# Mutating a minibinder against an Erythrobacteraceae integron protein

Target, an integron protein from Erythrobacteraceae: MLAACSQPQEDNAPADTAPVAAPAETVAPAPAAYDGPIPKPIRIGGDGPDFDACSTFAEVAEYDAEGEDKPYVHDAPSTSTKSRDILAAGQGVQICTSENGMSGIVYPGEDQTAADCGTAGPAATEENYTGPCRSGWVEKRFLETIAG

Starting minibinder: QTYTLPGVEMPPDGDWLPALVTDDDDVYEFRPRLAKRKENRYRGYAKWRPAGTDAPWDLAIANAVYKDKRLTITVRN

In silico complex, binder last:
């Protein structure tokens, strides 16, 4: 009877006995693999001509600058694509579109202002952003939408 | 930069609050968009351009206090 209780405590370490955890997580479905263009341009004007070309403004949330989990700006709406920039906490960005849990953003680079981007006023049609400011795809979880 | 808008009858509610402001003898179209953070304190952003022009909008994060139908807005550069 008591001999059955001699199993080592390390055998109940959950990591080895856990099923393959990713397939068991059915409530949070794995996103479809991204198979679109790389890089993917940022679409602007999608809300129509009565709205700004990029209709939402957000602030980058606080994050651990010494860690690895950072607001990388990616070439496409997939974290597996190359990053082109890292945003600073408190930085303001315009949100123009979203896809795959990521926001397509436009923001001024060095020596630019938001006025240089041209996205804070209406666009006549939906189009790819080709202006001089920085752009790309960042995970929505790093952005706090401000007013609206 | 800090601007006070008088005659703001309703607390900010996330809609645009268009105004004209004067800064150093220049007049700007000023469009804040603010939502409540705590009692009488508001946060959002503002966009602006020289009044009477089709110039591109500049914009910045904004903080505001609403009291006595006055909205005092500070924009961050």
């Amino acid at each position: 009877m008591l001999a059955a209780c001699s199993q080592p405590q390390e055998d109940n370490a959950p990591a080895d006995t856990a099923p393959v955890a990713a397939p068991a997580e059915t409530v949070a479905p794995a996103p479809a693999a991204y198979d679109g263009p790389i890089p993917k341009p940022i679409r602007i004007g999608g809300d129509g001509p009565d709205f700004d070309a990029c209709s939402t403004f957000a602030e980058v949330a606080e994050y651990d600058a010494e860690g690895e989990d950072k607001p990388y700006v990616h070439d496409a709406p997939s974290t597996s694509t190359k990053s082109r920039d890292i945003l600073a906490a408190g930085q303001g960005v315009q949100i123009c579109t979203s896809e795959n849990g990521m926001s397509g953003i436009v923001y001024p680079g060095e020596d630019q202002t938001a006025a240089d981007c041209g996205t804070a006023g209406p666009a006549a049609t939906e189009e790819n952003y080709t202006g001089p400011c920085r752009s790309g795809w960042v995970e929505k979880r790093f952005l706090e939408t401000i007013a609206g | 930069q800090t601007y006070t808008l008088p005659g703001v009858e309703m607390p900010p509610d996330g809609d645009w609050l268009p105004a004209l402001v004067t800064d150093d003898d220049d007049v700007y179209e000023f469009r804040p968009r603010l939502a409540k953070r705590k009692e009488n304190r508001y946060r959002g952003y503002a966009k602006w351009r020289p009044a009477g022009t089709d110039a591109p909008w500049d914009l910045a994060i904004a903080n505001a206090v609403y009291k006595d139908k006055r909205l005092t807005i500070t924009v961050r550069n």

Every structure and outcome here was computed, and none was measured in an assay.

## 1. L59I

Leu59, on the binder's sixth strand, packed against target Phe57, Gln94 and Ala114. The L59I substitution was predicted to enhance affinity, and this mutant became the working design.

Ile59 kept Phe57 and Gln94 but met target Ala120 instead of Ala114. Isoleucine branches close to the backbone and favors strands, so it may have fitted this largely nonpolar patch better.

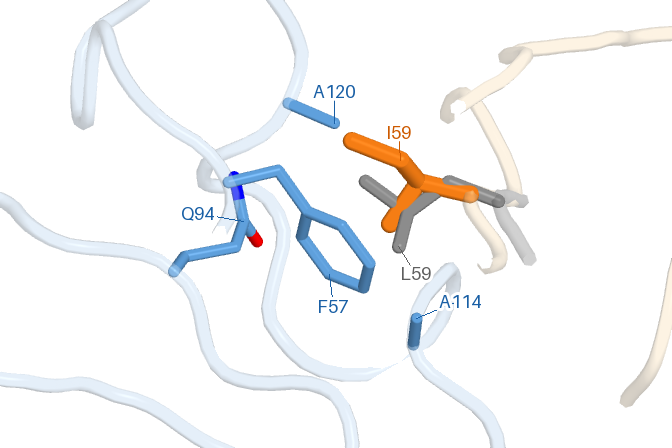
L59I beside target Phe57, Gln94, Ala114 and Ala120, with the old side chain gray, the new one orange and target residues blue. In every panel, a dashed line is a polar contact in that particular model; some don't hold up in repeat predictions, and the text doesn't count them.

## 2. G14A

Gly14, in a binder loop, only grazed target Gly148. The predicted binding call for G14A was no appreciable change, so glycine stayed.

Ala14 brushed target Ala147 and Gly148, probably too lightly for its methyl group to matter.

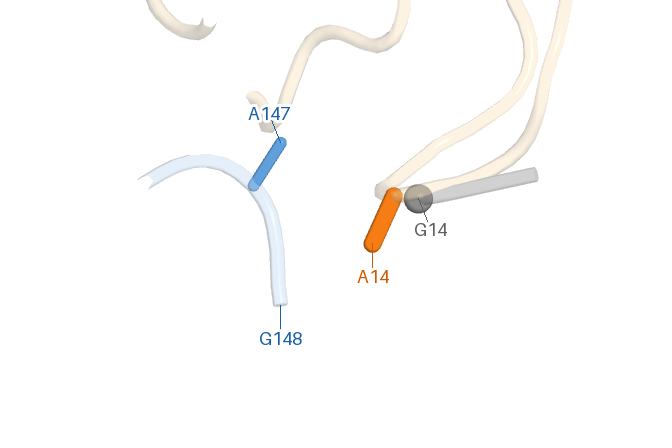
G14A near target Ala147 and Gly148.

## 3. P56G

The binder's loop residue Pro56 rested on Ala115, in a target helix. With P56G, modelled binding was about level with the working design, which kept its proline.

Gly56 hardly reached Ala115, and binder Ile59 lost its packing on target Ala120. However, binder Trp57 gained a backbone hydrogen bond to Ala115, and binder Asp58 bonded to target Thr113. These gains and losses may have cancelled.

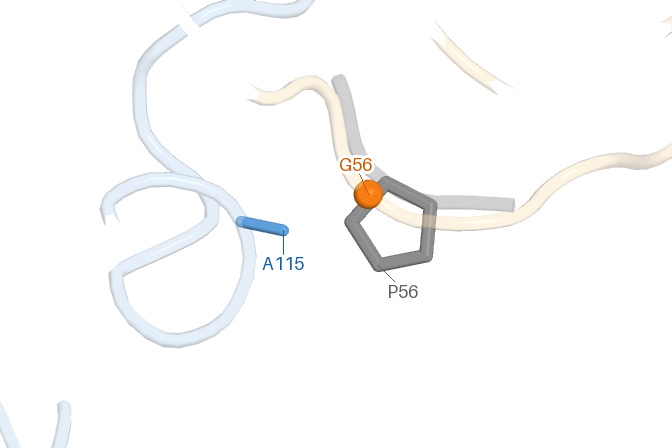
P56G next to target Ala115.

## 4. L34V, R37E, K47Q and P56A

Lys47, on the binder's fifth strand, formed a salt bridge with target Asp52 and a hydrogen bond to the backbone of target Ala120. Binder Pro56 lay on target Ala115. On the binder's third strand, Leu34 skimmed target Ala147 and Arg37 had no lasting contact. Together, the substitutions sharply reduced predicted affinity and were dropped.

The mutant could not be placed reliably on the target. Glutamine cannot form a salt bridge, making K47Q a suspect, though any of the mutations could have contributed.

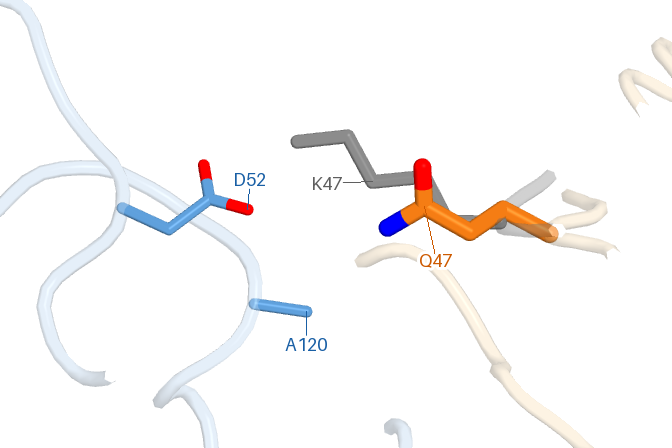
K47Q with target Asp52 and Ala120.

## 5. R33T, R43K, K47Y and I59L

On the binder, Arg33 brushed target Ser55, Ala147 and Gly148, while Arg43 paired with target Glu59 and packed on Ile146. Binder Lys47 held target Asp52 and Ala120, and binder Ile59 covered the patch around target Phe57. The computed call was a large loss of binding, and the set was discarded.

No dependable binding arrangement emerged. The mutant both removed the charge at position 47 and undid L59I, so the cause could not be isolated.

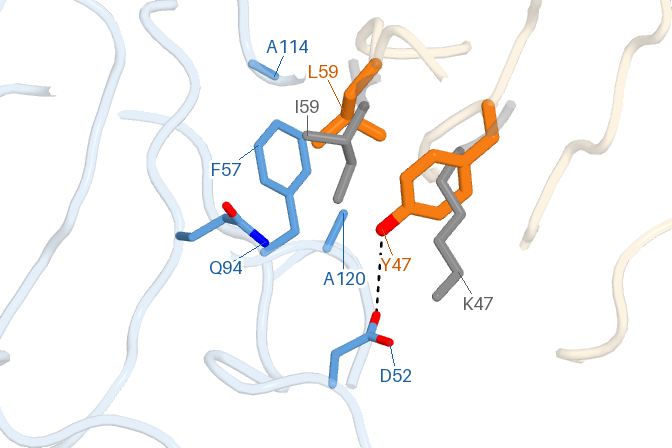
I59L and K47Y among target Asp52, Phe57, Gln94, Ala114 and Ala120.

## 6. G14T, R33Y, D58Y and I59H

Binder Gly14 and Arg33 lightly touched the target's C-terminal end. On the binder's sixth strand, Asp58 lay against target Ala115, and Ile59 against target Phe57, Gln94 and Ala120. Predicted binding fell far below the working design, which was retained.

The mutant's position on the target was uncertain. A bulky tyrosine beside a polar histidine might have disrupted the strand's close fit, but neither was tried alone.

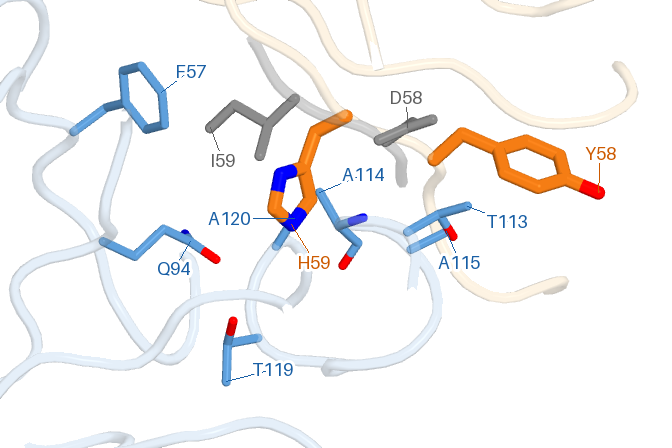
I59H and D58Y near target Phe57, Gln94, Ala114, Ala115 and Ala120.

## 7. L34G, Y45H, K47R and A60G

Tyr45, on the binder's fifth strand, packed on target Phe57, and nearby Lys47 bridged to target Asp52. Binder Leu34 and Ala60 just reached target Ala147 and Phe57, respectively. These substitutions were predicted to weaken affinity greatly and were not kept.

No convincing complex formed in the model, even though arginine preserved the charge at position 47. Its different shape, the smaller ring at 45 or the two flexible glycines in strands could each have been responsible.

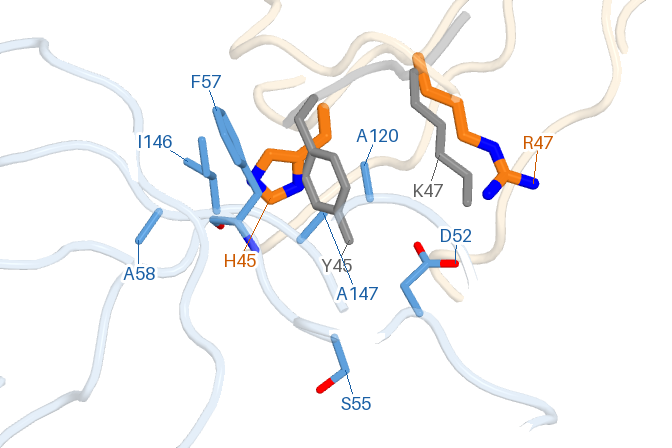
Y45H and K47R near target Asp52, Phe57 and Ala120, with the mutant laid onto the working design's pose.

## 8. K47F

Binder Lys47, the partner of target Asp52 and the Ala120 backbone, was now changed alone. The predicted binding call for K47F was a severe loss, so lysine stayed.

This single mutation left no trustworthy docking position. A phenyl ring offers neither a charge nor a hydrogen bond donor, which suggested that the lysine's amino group anchored the binder.

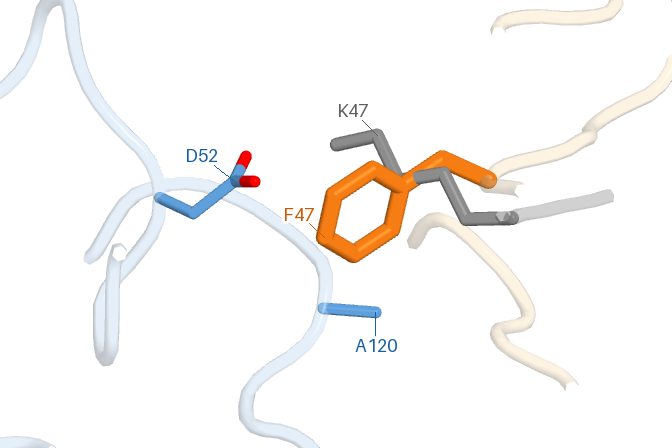
K47F with target Asp52 and Ala120.

## 9. Y45R

Binder Tyr45 lay against target Phe57. Y45R sent modelled binding far below that of the working design and was rejected.

Again, the binder had no well-defined place on the target. A flexible, charged arginine probably could not replace the packing between two aromatic rings.

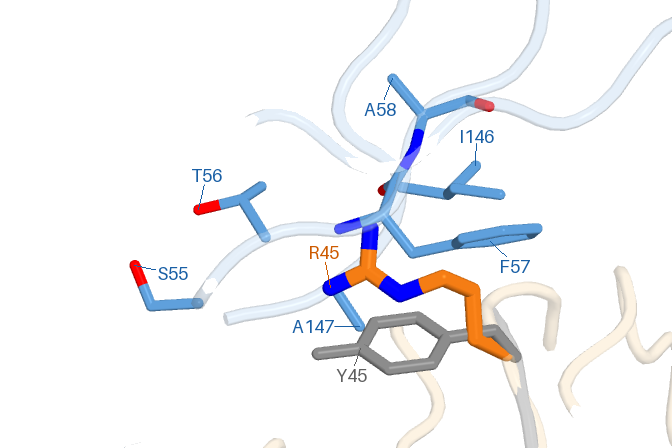
Y45R near target Ser55, Thr56 and Phe57, with the mutant laid onto the working design's pose.

## 10. W16Y, L20K, A60D and I73V

Trp16, in a binder loop, grazed target Asp52, and binder Ala60 grazed target Phe57. Leu20 and Ile73, on the binder's second and seventh strands, had no steady contact. The substitutions enhanced predicted affinity, and all four entered the working design.

Tyr16 hydrogen-bonded to Asp52, and binder Tyr45 gained a hydrogen bond to target Thr56. Asp60 still only brushed Phe57, while Lys20 and Val73 made no lasting contact. A hydroxyl donating to the Asp52 carboxylate was a plausible source of the gain, although W16Y was never isolated.

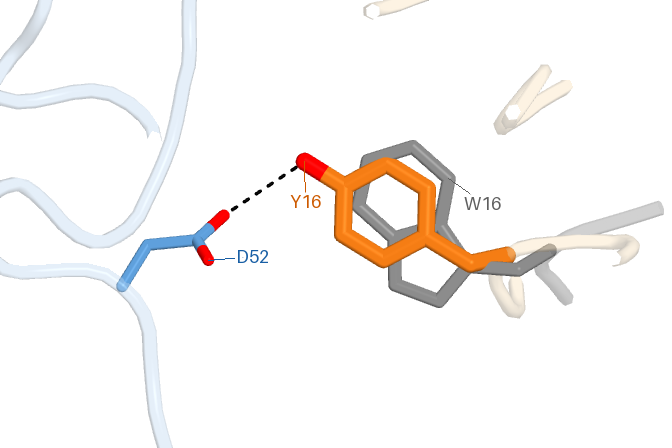
W16Y beside target Asp52.

## 11. R37Q, K47E, D60A and I61S

Binder Arg37 skimmed target Thr145 and Ile146, and binder Lys47 held target Asp52 and Ala120. On the sixth strand, binder Asp60 brushed target Phe57 and Ile61 packed on target Phe57 and Glu59. The computed binding call was a heavy loss, and the mutant was set aside.

The binder docked differently, with Gln37 on target Tyr34, Glu47 grazing target Tyr129, and Ala60 and Ser61 out of steady contact. Repulsion between Glu47 and Asp52, along with the loss of Ile61's bulk, may have disfavored the original site.

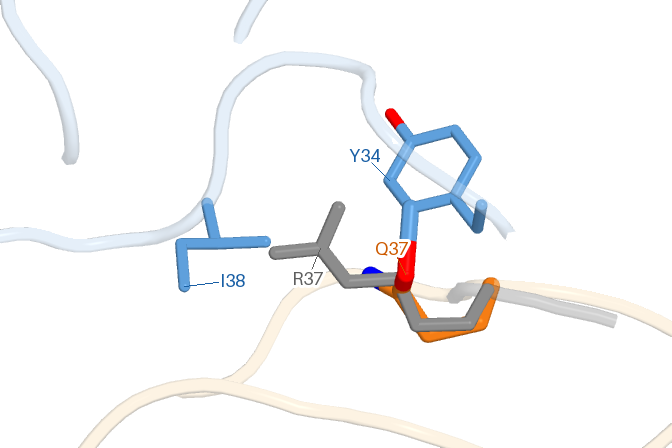
R37Q with target Tyr34 and Ile38, shown with the two binders superimposed.

## 12. R76Y

Arg76, in the binder's last loop, formed a salt bridge with target Glu59 and a hydrogen bond to the backbone of target Gly90. With R76Y, predicted binding was far down on the working design, which kept arginine.

Tyr76 found no stable partner. Binder Asp58 and Ile59 shifted toward target Ala114, and the bond from binder Tyr45 to target Thr56 disappeared. Arginine's long, charged side chain could serve both a carboxylate and a backbone carbonyl, which tyrosine apparently could not.

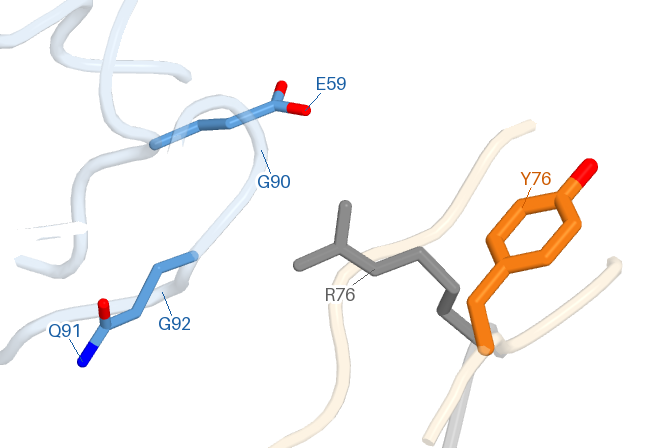
R76Y near target Glu59, Gly90, Gln91 and Gly92.

## 13. L34I, R37D, K47E and D58N

Binder Leu34 had no steady contact, Arg37 skimmed target Thr145 and Ile146, and Lys47 paired with target Asp52. Binder Asp58 packed on target Ala115 and hydrogen-bonded to its backbone. The substitutions were predicted to reduce affinity drastically and were abandoned.

No reliable complex was found. Reversing the charge opposite Asp52 was the likeliest cause, given the result for K47F, but the other mutations could not be cleared.

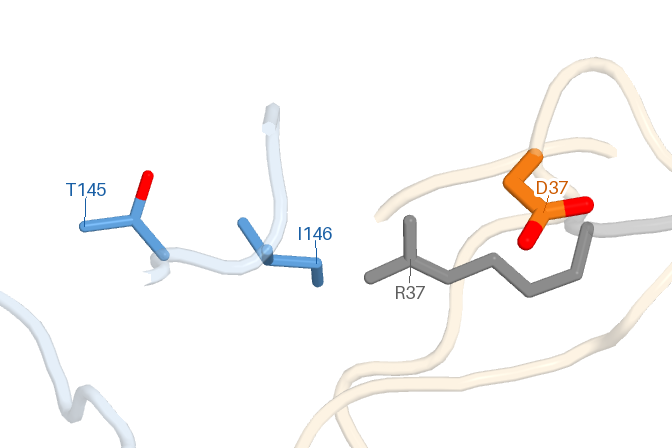
R37D near target Thr145 and Ile146, with the mutant laid onto the working design's pose.

## 14. L34M, W57F, D60V and I61H

Binder Trp57, in a loop, packed on target Ala120, and binder Ile61 on target Phe57 and Glu59. Binder Asp60 grazed Phe57, while Leu34 had no regular partner. The predicted call was a major loss of binding, so the working design stood.

Binder Phe57 and His61 kept their predecessors' partners, and Met34 and Val60 made no steady contact. Binder Arg76 lost its bond to target Gly90 and Tyr45 its bond to target Thr56, while new contacts appeared with target Glu144 and Ala114. Histidine may have fitted less snugly than isoleucine, but the contacts did not clearly explain so large a drop.

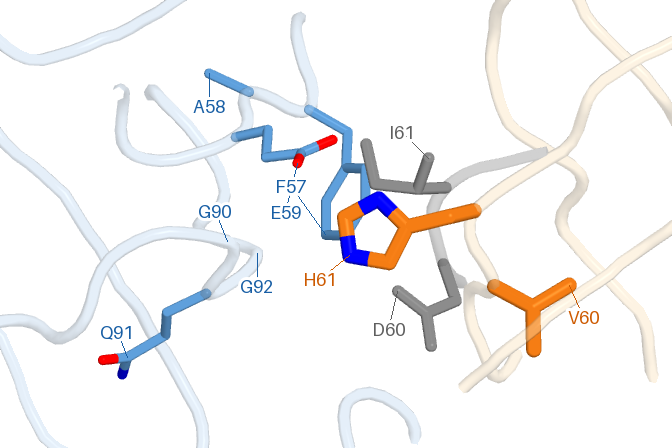
I61H and D60V near target Phe57, Glu59 and Gly90.

## 15. G7N, D54N, D60A and N77Q

The binder's loop residues Gly7, Asp54 and Asn77 made no persistent contact, and Asp60 only brushed target Phe57. Modelled binding was essentially flat against the working design, and the mutations were not adopted.

The new loop residues also lacked partners, and Ala60 still brushed Phe57. The bond from binder Tyr45 to target Thr56 vanished, suggesting that neither it nor Asp60 was essential to the gain in mutant 10.

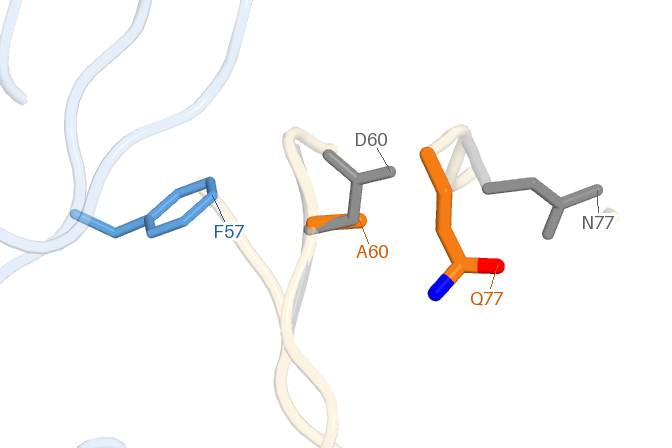
D60A and N77Q, shown with target Phe57.

## 16. G14K, D23V, I59L and V65E

Binder Ile59 packed on target Phe57, Gln94 and Ala120, whereas binder Gly14, Asp23 and Val65 had no consistent contact. The substitutions greatly reduced predicted affinity and were discarded.

The binder shifted. Leu59 added target Ala114 to its partners, as did binder Asp58, but binder Tyr16, Tyr45 and Arg76 lost their polar links to target Asp52, Thr56 and Glu59, respectively. This agreed with the earlier preference for isoleucine, although the other mutations, still out of contact, might have disturbed the fold.

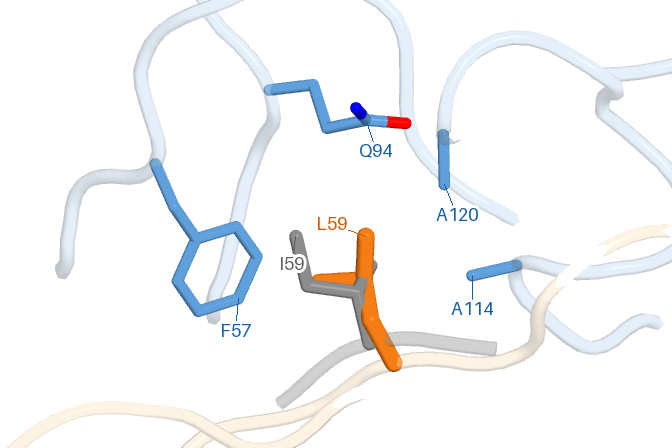
I59L among target Phe57, Gln94, Ala114 and Ala120.

## 17. R37K

Arg37, on the binder's third strand, lightly touched target Thr145 and Ile146. The computed binding call for R37K was little or no change, and arginine remained.

Lys37 grazed target Ile146 and Gly148, and the bond from binder Tyr45 to target Thr56 again disappeared without evident cost. Either long, positive side chain seemed adequate at this rim position.

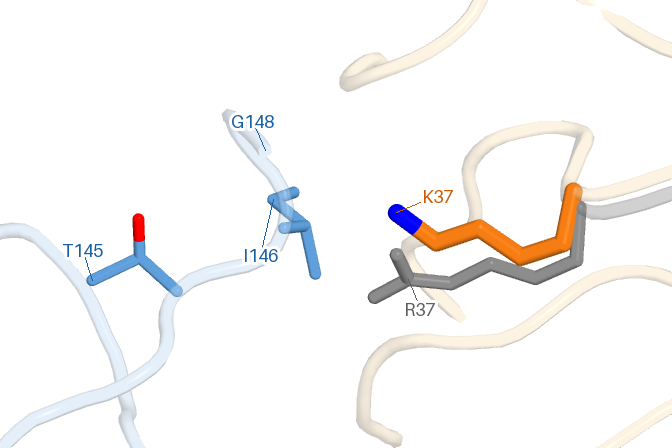
R37K near target Thr145, Ile146 and Gly148.

## 18. Y45R

In the working design, binder Tyr45 now packed on target Thr56 and Phe57 and hydrogen-bonded to Thr56. Y45R put predicted binding far below the working design and was not carried forward.

This time the binder docked, with Arg45 against Phe57. Binder Tyr16 lost its bond to target Asp52, and binder Arg76 its salt bridge with target Glu59. Added contacts with target Ala114, Ile146 and Gly148 did not compensate. The tyrosine ring probably helped seat the binder so that those polar pairs lined up.

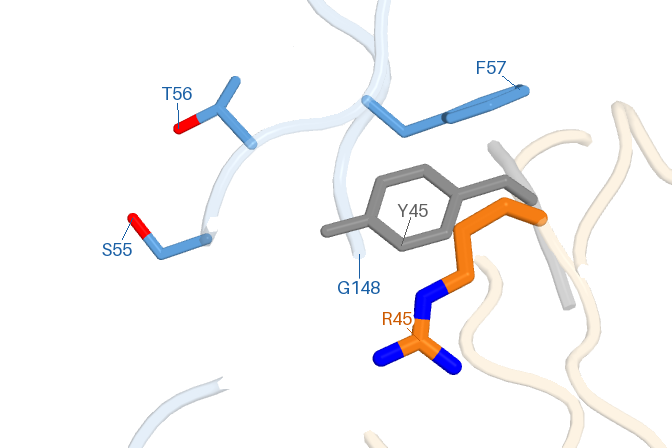
Y45R beside target Ser55, Thr56, Phe57 and Gly148.

## The final design

The best design was mutant 10, which differed from the start by W16Y, L20K, L59I, A60D and I73V. Its predicted binding was far better than the starting design's, and its interface was modelled with confidence.

Final sequence: QTYTLPGVEMPPDGDYLPAKVTDDDDVYEFRPRLAKRKENRYRGYAKWRPAGTDAPWDIDIANAVYKDKRLTVTVRN

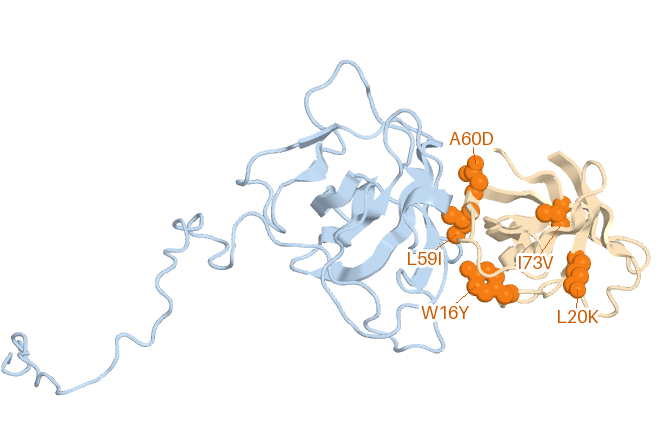
The whole final complex, with the target pale blue, the binder pale orange and side chains that differ from the start as orange spheres.

## What the predictions favored

The predictions favored close packing around target Phe57, supplied by an aromatic Tyr45 and branched, nonpolar Ile59 and Ile61 on the binder. Isoleucine outperformed leucine at 59, while Ile61 was changed only alongside other mutations. Binder Pro56, Trp57 and Asp58 extended the interface over target Ala115 and Ala120, although glycine was tolerated at 56.

The target's acidic residues called for positive charges and hydrogen bond donors. Binder Lys47 paired with target Asp52 and the Ala120 backbone, with Tyr16 as a possibly helpful second donor to Asp52. Binder Arg43 and Arg76 met target Glu59, and Arg76 also reached the target's Gly90 backbone.

The clearest things to avoid were replacing Lys47 or Arg76 with an aromatic residue and replacing Tyr45 with arginine. Every mutant that altered Lys47 was predicted to bind far more weakly, whereas small changes at rim positions 14 and 37 made little difference on their own.